# Editing a nanobody against UPF0102 protein DDY38_10335

The target, UPF0102 protein DDY38_10335 from a Bacillota bacterium: MVAVPCTVAPSGVWSMNKQAVGKKGEEFAMATARAEGYQVIEHNYRCPLGEIDLILQKGDIVVFAEVKTRRGDSFGEAWESVTESKQERIRRVAAWYVRERDLCQCTFRFDVFSIHIERQPCQYRWFKDAF

The starting nanobody: QVQLVESGGGLVQAGGSLRLSCAASGSVSGILLMGWYRQAPGKQRELVAAIYIGNVLEYADSVKGRFTISRDNAKNTVYLQMNSLKPGDTAVYYCNLLQLRRGIILNYWGQGTQVTVSS

The predicted pose of the binder on its target:
Amino acid sequence: MVAVPCTVAPSGVWSMNKQAVGKKGEEFAMATARAEGYQVIEHNYRCPLGEIDLILQKGDIVVFAEVKTRRGDSFGEAWESVTESKQERIRRVAAWYVRERDLCQCTFRFDVFSIHIERQPCQYRWFKDAF
Amino acid sequence: QVQLVESGGGLVQAGGSLRLSCAASGSVSGILLMGWYRQAPGKQRELVAAIYIGNVLEYADSVKGRFTISRDNAKNTVYLQMNSLKPGDTAVYYCNLLQLRRGIILNYWGQGTQVTVSS
């Protein structure tokens, strides 16, 4: 049997799988966005055309954000850019979202959060208008 | 900054075909989608078909199997091939374009072209 672990491991680094690492990064990004006055409108938005990690709003600015999470000890590299293919998909999902919600009166921005969750303090960069 | 010019509307008998064209000109970078809406008298404007960046297609259920949207990227032109037309397809058809430009999504509409399907 392969059971989903329900127990908290003694070490956060060793116990966290890829999904758990990603969720921690997204939680940090949401907290950071809220600290700057953004409201989190959608977390893990899905439509037939794809997914967006975060949709944020502050006033008439709507932000479509990709969250990239890295554990420094495991990989040793920073990966901060979003591929052209992923940018196209995010833009396509954003178009779906804008039409579905009738948001053409808003200003839109595409951001990237780059987060190293196993550093103390947690290190991040928020690339506004990244693509 | 983007201008949309529709053509191809007209009068056709039920069962017939028409092909609509919409040419986009001007500052045409950053197109997120091009598509067609229609509005019959006394009804709200409704989506007919759209083509998104990456050539992902969407159709209204009422036109699936009868209408085909396509795009000529070299001419920035979108086409709507309408086959097996029914009187219920009678409407003004509007070309629509969403463009991302410097953080703004701009929504452009054509002037509309009349399609009339007689019984």
């Amino acid at each position: 049997m392969v059971a989903v672990p329900c127990t908290v491991a003694p070490s956060g680094v060793w116990s966290m799988n890829k999904q758990a690492v990603g969720k921690k990064g997204e939680e940090f990004a949401m907290a950071t966005a809220r600290a700057e006055g953004y409201q989190v409108i959608e977390h893990n938005y899905r439509c037939p055309l794809g997914e967006i990690d975060l949709i944020l709003q502050k006033g008439d600015i709507v932000v479509f954000a990709e969250v990239k999470t890295r554990r420094g000890d495991s990989f040793g590299e920073a990966w901060e850019s979003v591929t052209e293919s992923k940018q196209e998909r995010i833009r396509r999902v954003a178009a779906w979202y804008v039409r579905e919600r009738d948001l053409c009166q808003c200003t839109f921005r595409f951001d990237v959060f780059s987060i190293h969750i196993e550093r103390q303090p947690c290190q991040y960069r928020w690339f506004k208008d990244a693509f | 900054q983007v201008q949309l010019v529709e053509s191809g509307g007209g009068l056709v008998q039920a069962g017939g075909s028409l092909r609509l064209s919409c040419a986009a000109s001007g500052s045409v970078s950053g197109i997120l989608l091009m598509g067609w809406y229609r509005q019959a008298p006394g009804k709200q404007r409704e989506l007919v078909a759209a083509i998104y960046i990456g050539n992902v297609l969407e159709y209204a259920d009422s036109v699936k199997g009868r209408f085909t949207i396509s795009r000529d990227n070299a001419k920035n032109t979108v086409y709507l091939q309408m086959n097996s037309l029914k009187p219920g397809d009678t409407a003004v058809y509007y070309c629509n374009l969403l463009q991302l430009r410097r953080g703004i999504i701009l929504n452009y509409w054509g002037q509309g072209t009349q399609v009339t399907v007689s019984s």

The target site combines helical residues E88, R91, R92, A95, W96, V98 and R99, strand residues T107, F108 and F110, and loop residues L49, C104 and C106. Numbering runs sequentially along each chain, without an antibody scheme. All structures and outcomes are computed, not measured.

Each candidate edits the parent sequence, the best design so far.

## L98E/L100W

What happens when two CDR3 leucines become glutamate and tryptophan?

Prediction: The pair is predicted to be strongly deleterious. In the parent sequence, L98 grazes target A95 and C104, and L100 rests on target F110. The candidate cannot be placed reliably. Charge or bulk may disrupt these nonpolar contacts, but neither edit is tested alone.

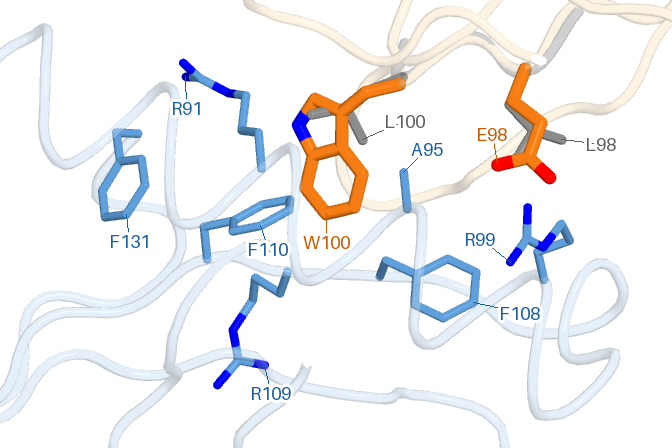
L98E/L100W laid onto the parent pose, with old side chains gray, new ones orange and target residues, including A95 and F110, blue. Dashes in these pictures mark polar contacts in a single prediction; the text follows the consensus of the predictions, so the two can differ.

## Y52L/I53T

How do leucine and threonine fare at these CDR2 positions?

Prediction: The candidate scores far below the parent sequence. Binder Y52 lies against target L49, R92, A95 and W96 and hydrogen-bonds to R99, while binder I53 meets target E88 and R92. No dependable pose remains, perhaps because smaller side chains cover the helix poorly.

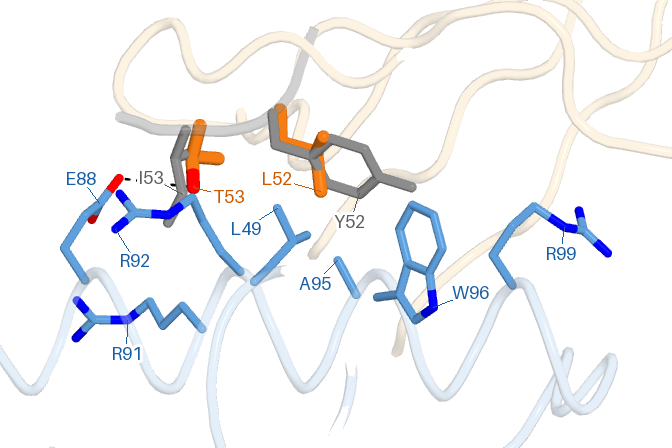
Y52L/I53T with target L49, E88, R92, W96 and R99.

## G54A/L98F

What follows from adding a methyl group in CDR2 and a ring in CDR3?

Prediction: This design is predicted to bind more weakly. Binder A54, like the glycine, only brushes target E88 and R92. Binder F98 gains packing against target V98, R99 and C104, but binder I53 loses its backbone hydrogen bond to target R92. Replacing glycine may strain CDR2, though the edits' effects cannot be separated.

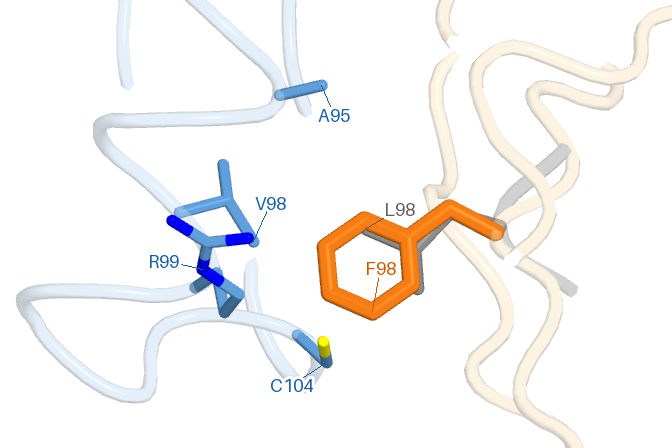
L98F with target A95, V98, R99 and C104.

## Y52R/I105G

What if CDR2 gains an arginine while CDR3 gains a glycine?

Prediction: These edits are predicted to be severely damaging. They remove the binder's Y52 ring and the I105 side chain, which lies against target V98 and F108, leaving no trustworthy pose. Repulsion from target R92 and R99 and lost hydrophobic packing are both plausible causes.

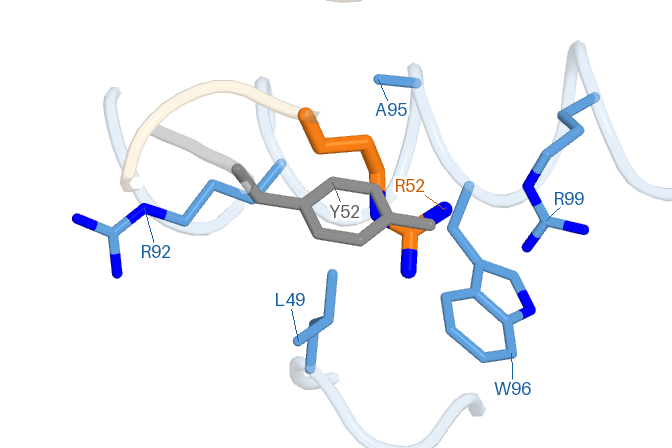
Y52R with target L49, R92, W96 and R99.

## E58D/I104L

Does shortening an acid and exchanging isoleucine for leucine matter?

Prediction: The combination is predicted to be neutral, and the parent sequence stays. Binder D58 preserves glutamate's contact with target W96 and salt bridge to R99. Binder I104 skims target F108, and the leucine is similarly peripheral along target C106, T107 and F108.

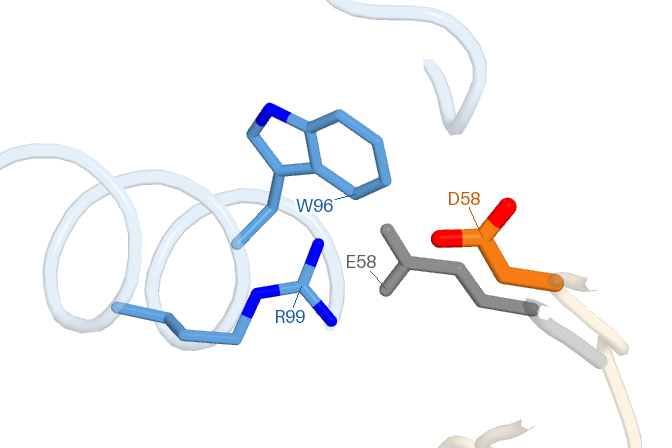
E58D with target W96 and R99.

## L33H

How does histidine compare with this CDR1 leucine?

Prediction: Histidine scores below leucine. Binder L33 lightly touches target A95, whereas H33 makes no lasting contact. So small a loss hardly explains the result; leucine may also support the binder's own loops.

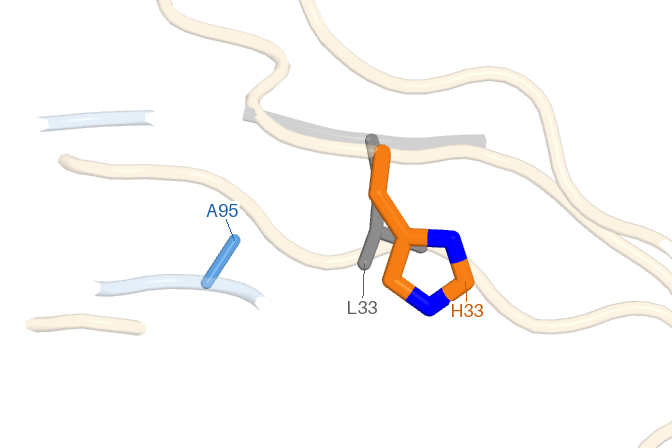
L33H with target A95.

## Y52R/G54Y

What results from placing arginine at binder position 52 and tyrosine at 54?

Prediction: Binding is predicted to be much weaker. In the parent sequence, Y52 covers the target helix and G54 grazes target E88 and R92. The candidate's placement is uncertain. Both arginine-containing candidates fare badly, suggesting a charge mismatch, although each carries a second edit.

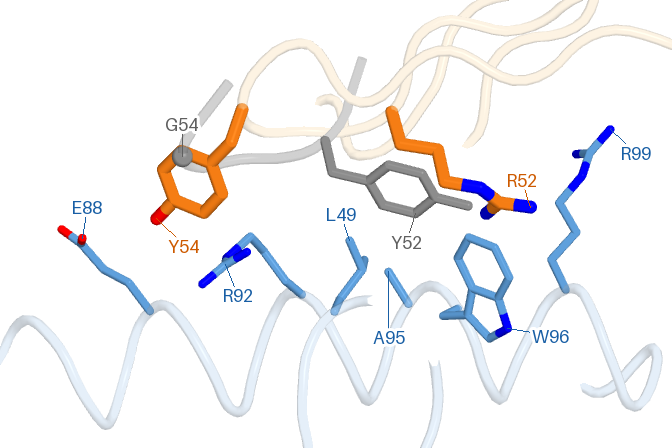
Y52R/G54Y with target E88, R92, W96 and R99.

## V56Y/R101V

What is the effect of tyrosine in CDR2 together with valine in CDR3?

Prediction: The pair is predicted to be beneficial and becomes the parent sequence. Binder V56 meets only target R92, while Y56 also reaches target L49. Binder position 101 has no steady contact before or after, and binder I53 loses its backbone hydrogen bond to target R92. The ring's reach plausibly explains the gain, but removing a positive charge may contribute.

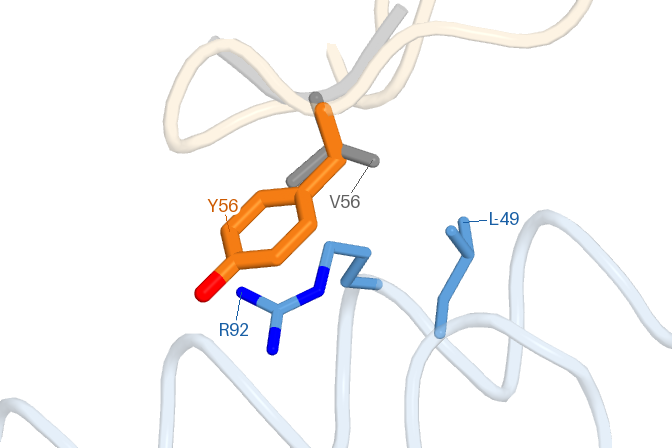
V56Y with target L49 and R92.

## L98W

How does tryptophan alone fare at this CDR3 position?

Prediction: The candidate is predicted to bind more tightly and is carried forward. Binder L98 only brushes target A95, V98 and R99; W98 packs against these and target C104. The broad indole appears to fill space that leucine leaves open. Elsewhere, binder Y56 gains a hydrogen bond to target R92, binder Y52 loses its packing there, and binder I104 settles against target T107.

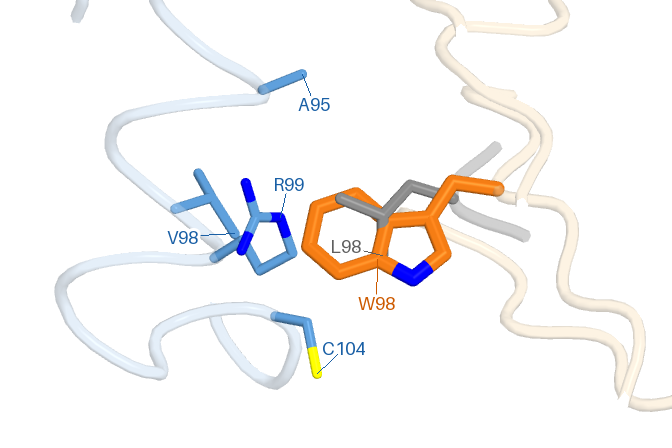
L98W with target A95, V98, R99 and C104.

## N55D

What does a negative charge do at this CDR2 position?

Prediction: The edit is predicted to be neutral and is not kept. Neither asparagine nor aspartate holds a target contact, so the charge probably lacks a close partner.

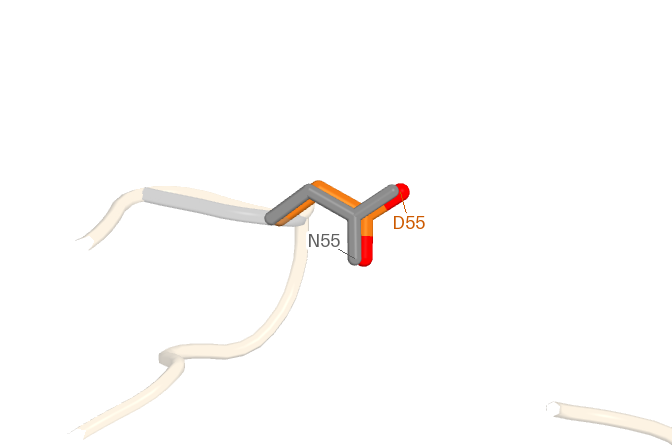
N55D, with no target residue near enough to show.

## Y52F

What happens when binder Y52 loses its hydroxyl?

Prediction: Phenylalanine is predicted to be tolerated, without displacing the parent sequence. The ring still lies against target L49, A95 and W96. The hydrogen bond to target R99 disappears, suggesting that it contributes little.

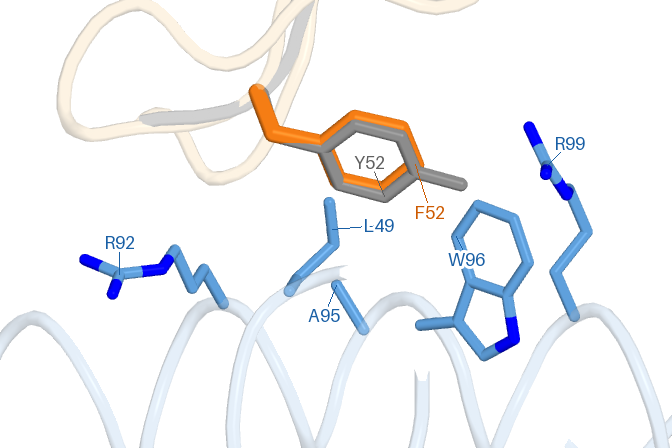
Y52F with target L49, A95, W96 and R99.

## Y52H

How does a smaller, more polar ring compare here?

Prediction: Histidine scores about level with tyrosine, which is retained. Binder H52 keeps target L49 and picks up R92, but gives up A95, W96 and the bond to R99. This position seems to accept different flat rings with different contacts.

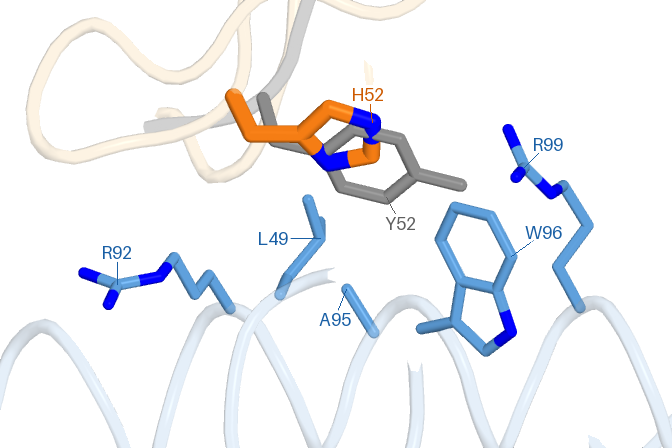
Y52H with target L49, R92, A95 and W96.

## Y56V/W98F

What if binder position 56 returns to valine and 98 becomes phenylalanine?

Prediction: Together they are predicted to be deleterious. Binder V56 still touches target R92 but loses the hydrogen bond to it and the contact with L49. Binder F98 retains target R99 and C104 but not A95 or V98. Although binder Y52 regains target R92, reduced coverage at either or both edited positions probably outweighs this.

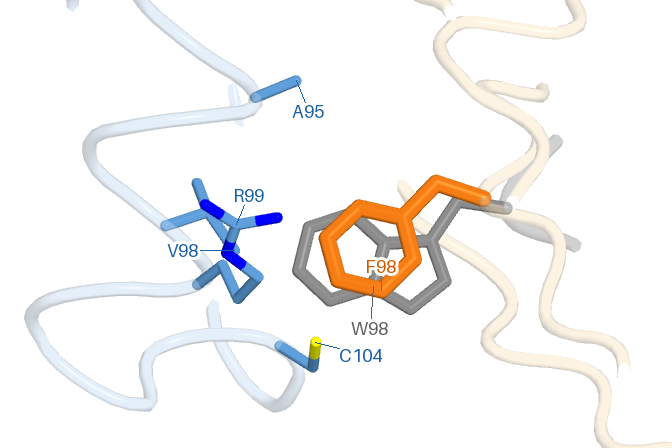
W98F with target A95, V98, R99 and C104.

## L57P/N107T

What comes of proline in CDR2 and threonine in CDR3?

Prediction: The edits are predicted to be advantageous, and both enter the parent sequence. Neither position steadily contacts the target before or after. Binder Y52 regains packing against target R92, binder Y56 loses its hydrogen bond to that residue, and binder W98 loses target A95. These shifts do not explain the gain; an effect on loop shape is possible.

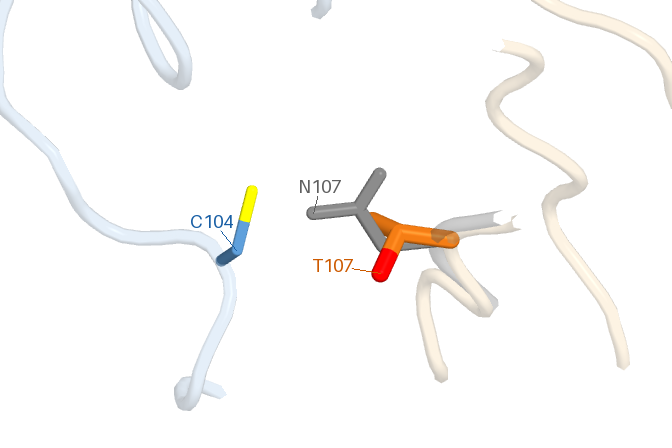
Binder edit N107T with target C104.

## G54Y/E58F

How do two more aromatic side chains fare in CDR2?

Prediction: This candidate scores far below the parent sequence. Binder Y54 packs against target E88, which glycine only grazes. Binder F58 keeps target W96 but forfeits the salt bridge to R99, and binder I104 loses target T107. The missing charge pair is a likely cause, though replacing glycine may also cost.

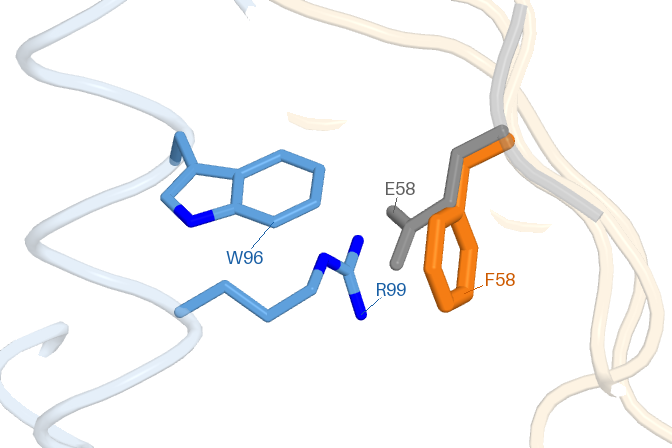
E58F with target W96 and R99.

## The final design and what the target wants

The best design carries V56Y/L57P/L98W/R101V/N107T, scores far above the start and has a confidently modelled interface.

Its sequence: QVQLVESGGGLVQAGGSLRLSCAASGSVSGILLMGWYRQAPGKQRELVAAIYIGNYPEYADSVKGRFTISRDNAKNTVYLQMNSLKPGDTAVYYCNLWQLVRGIILTYWGQGTQVTVSS

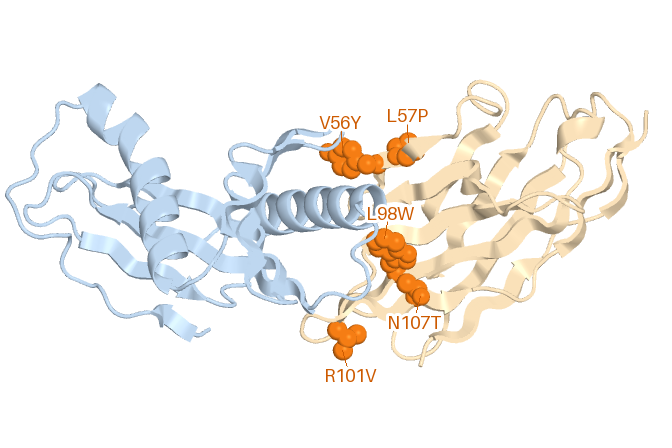
The final complex, with the target pale blue, the binder pale orange and side chains that differ from the start as orange spheres.

The predictions favor aromatic coverage of the target helix and neighboring loops. The clearest case is tryptophan at binder position 98, against target V98, R99 and C104. They also favor a ring at binder 52, where tyrosine, phenylalanine and histidine fare alike. Paired edits point to tyrosine at binder 56, spanning target L49 and R92, and an acid at binder 58, facing target R99.

The favored design keeps nonpolar packing throughout: binder L32 and I53 on the helix, and binder L100, I104 and I105 against target F110, T107 and F108, respectively. Binder G103 adds a backbone hydrogen bond to target F108. Binder P57 and T107 are favored together, apparently indirectly.

In the binder, the predictions argue against histidine at 33. Less certainly, because the edits come in pairs, they discourage arginine at 52, shrinking 52 and 53 together, replacing G54, removing the acid at 58, glutamate at 98 with tryptophan at 100, and glycine at 105.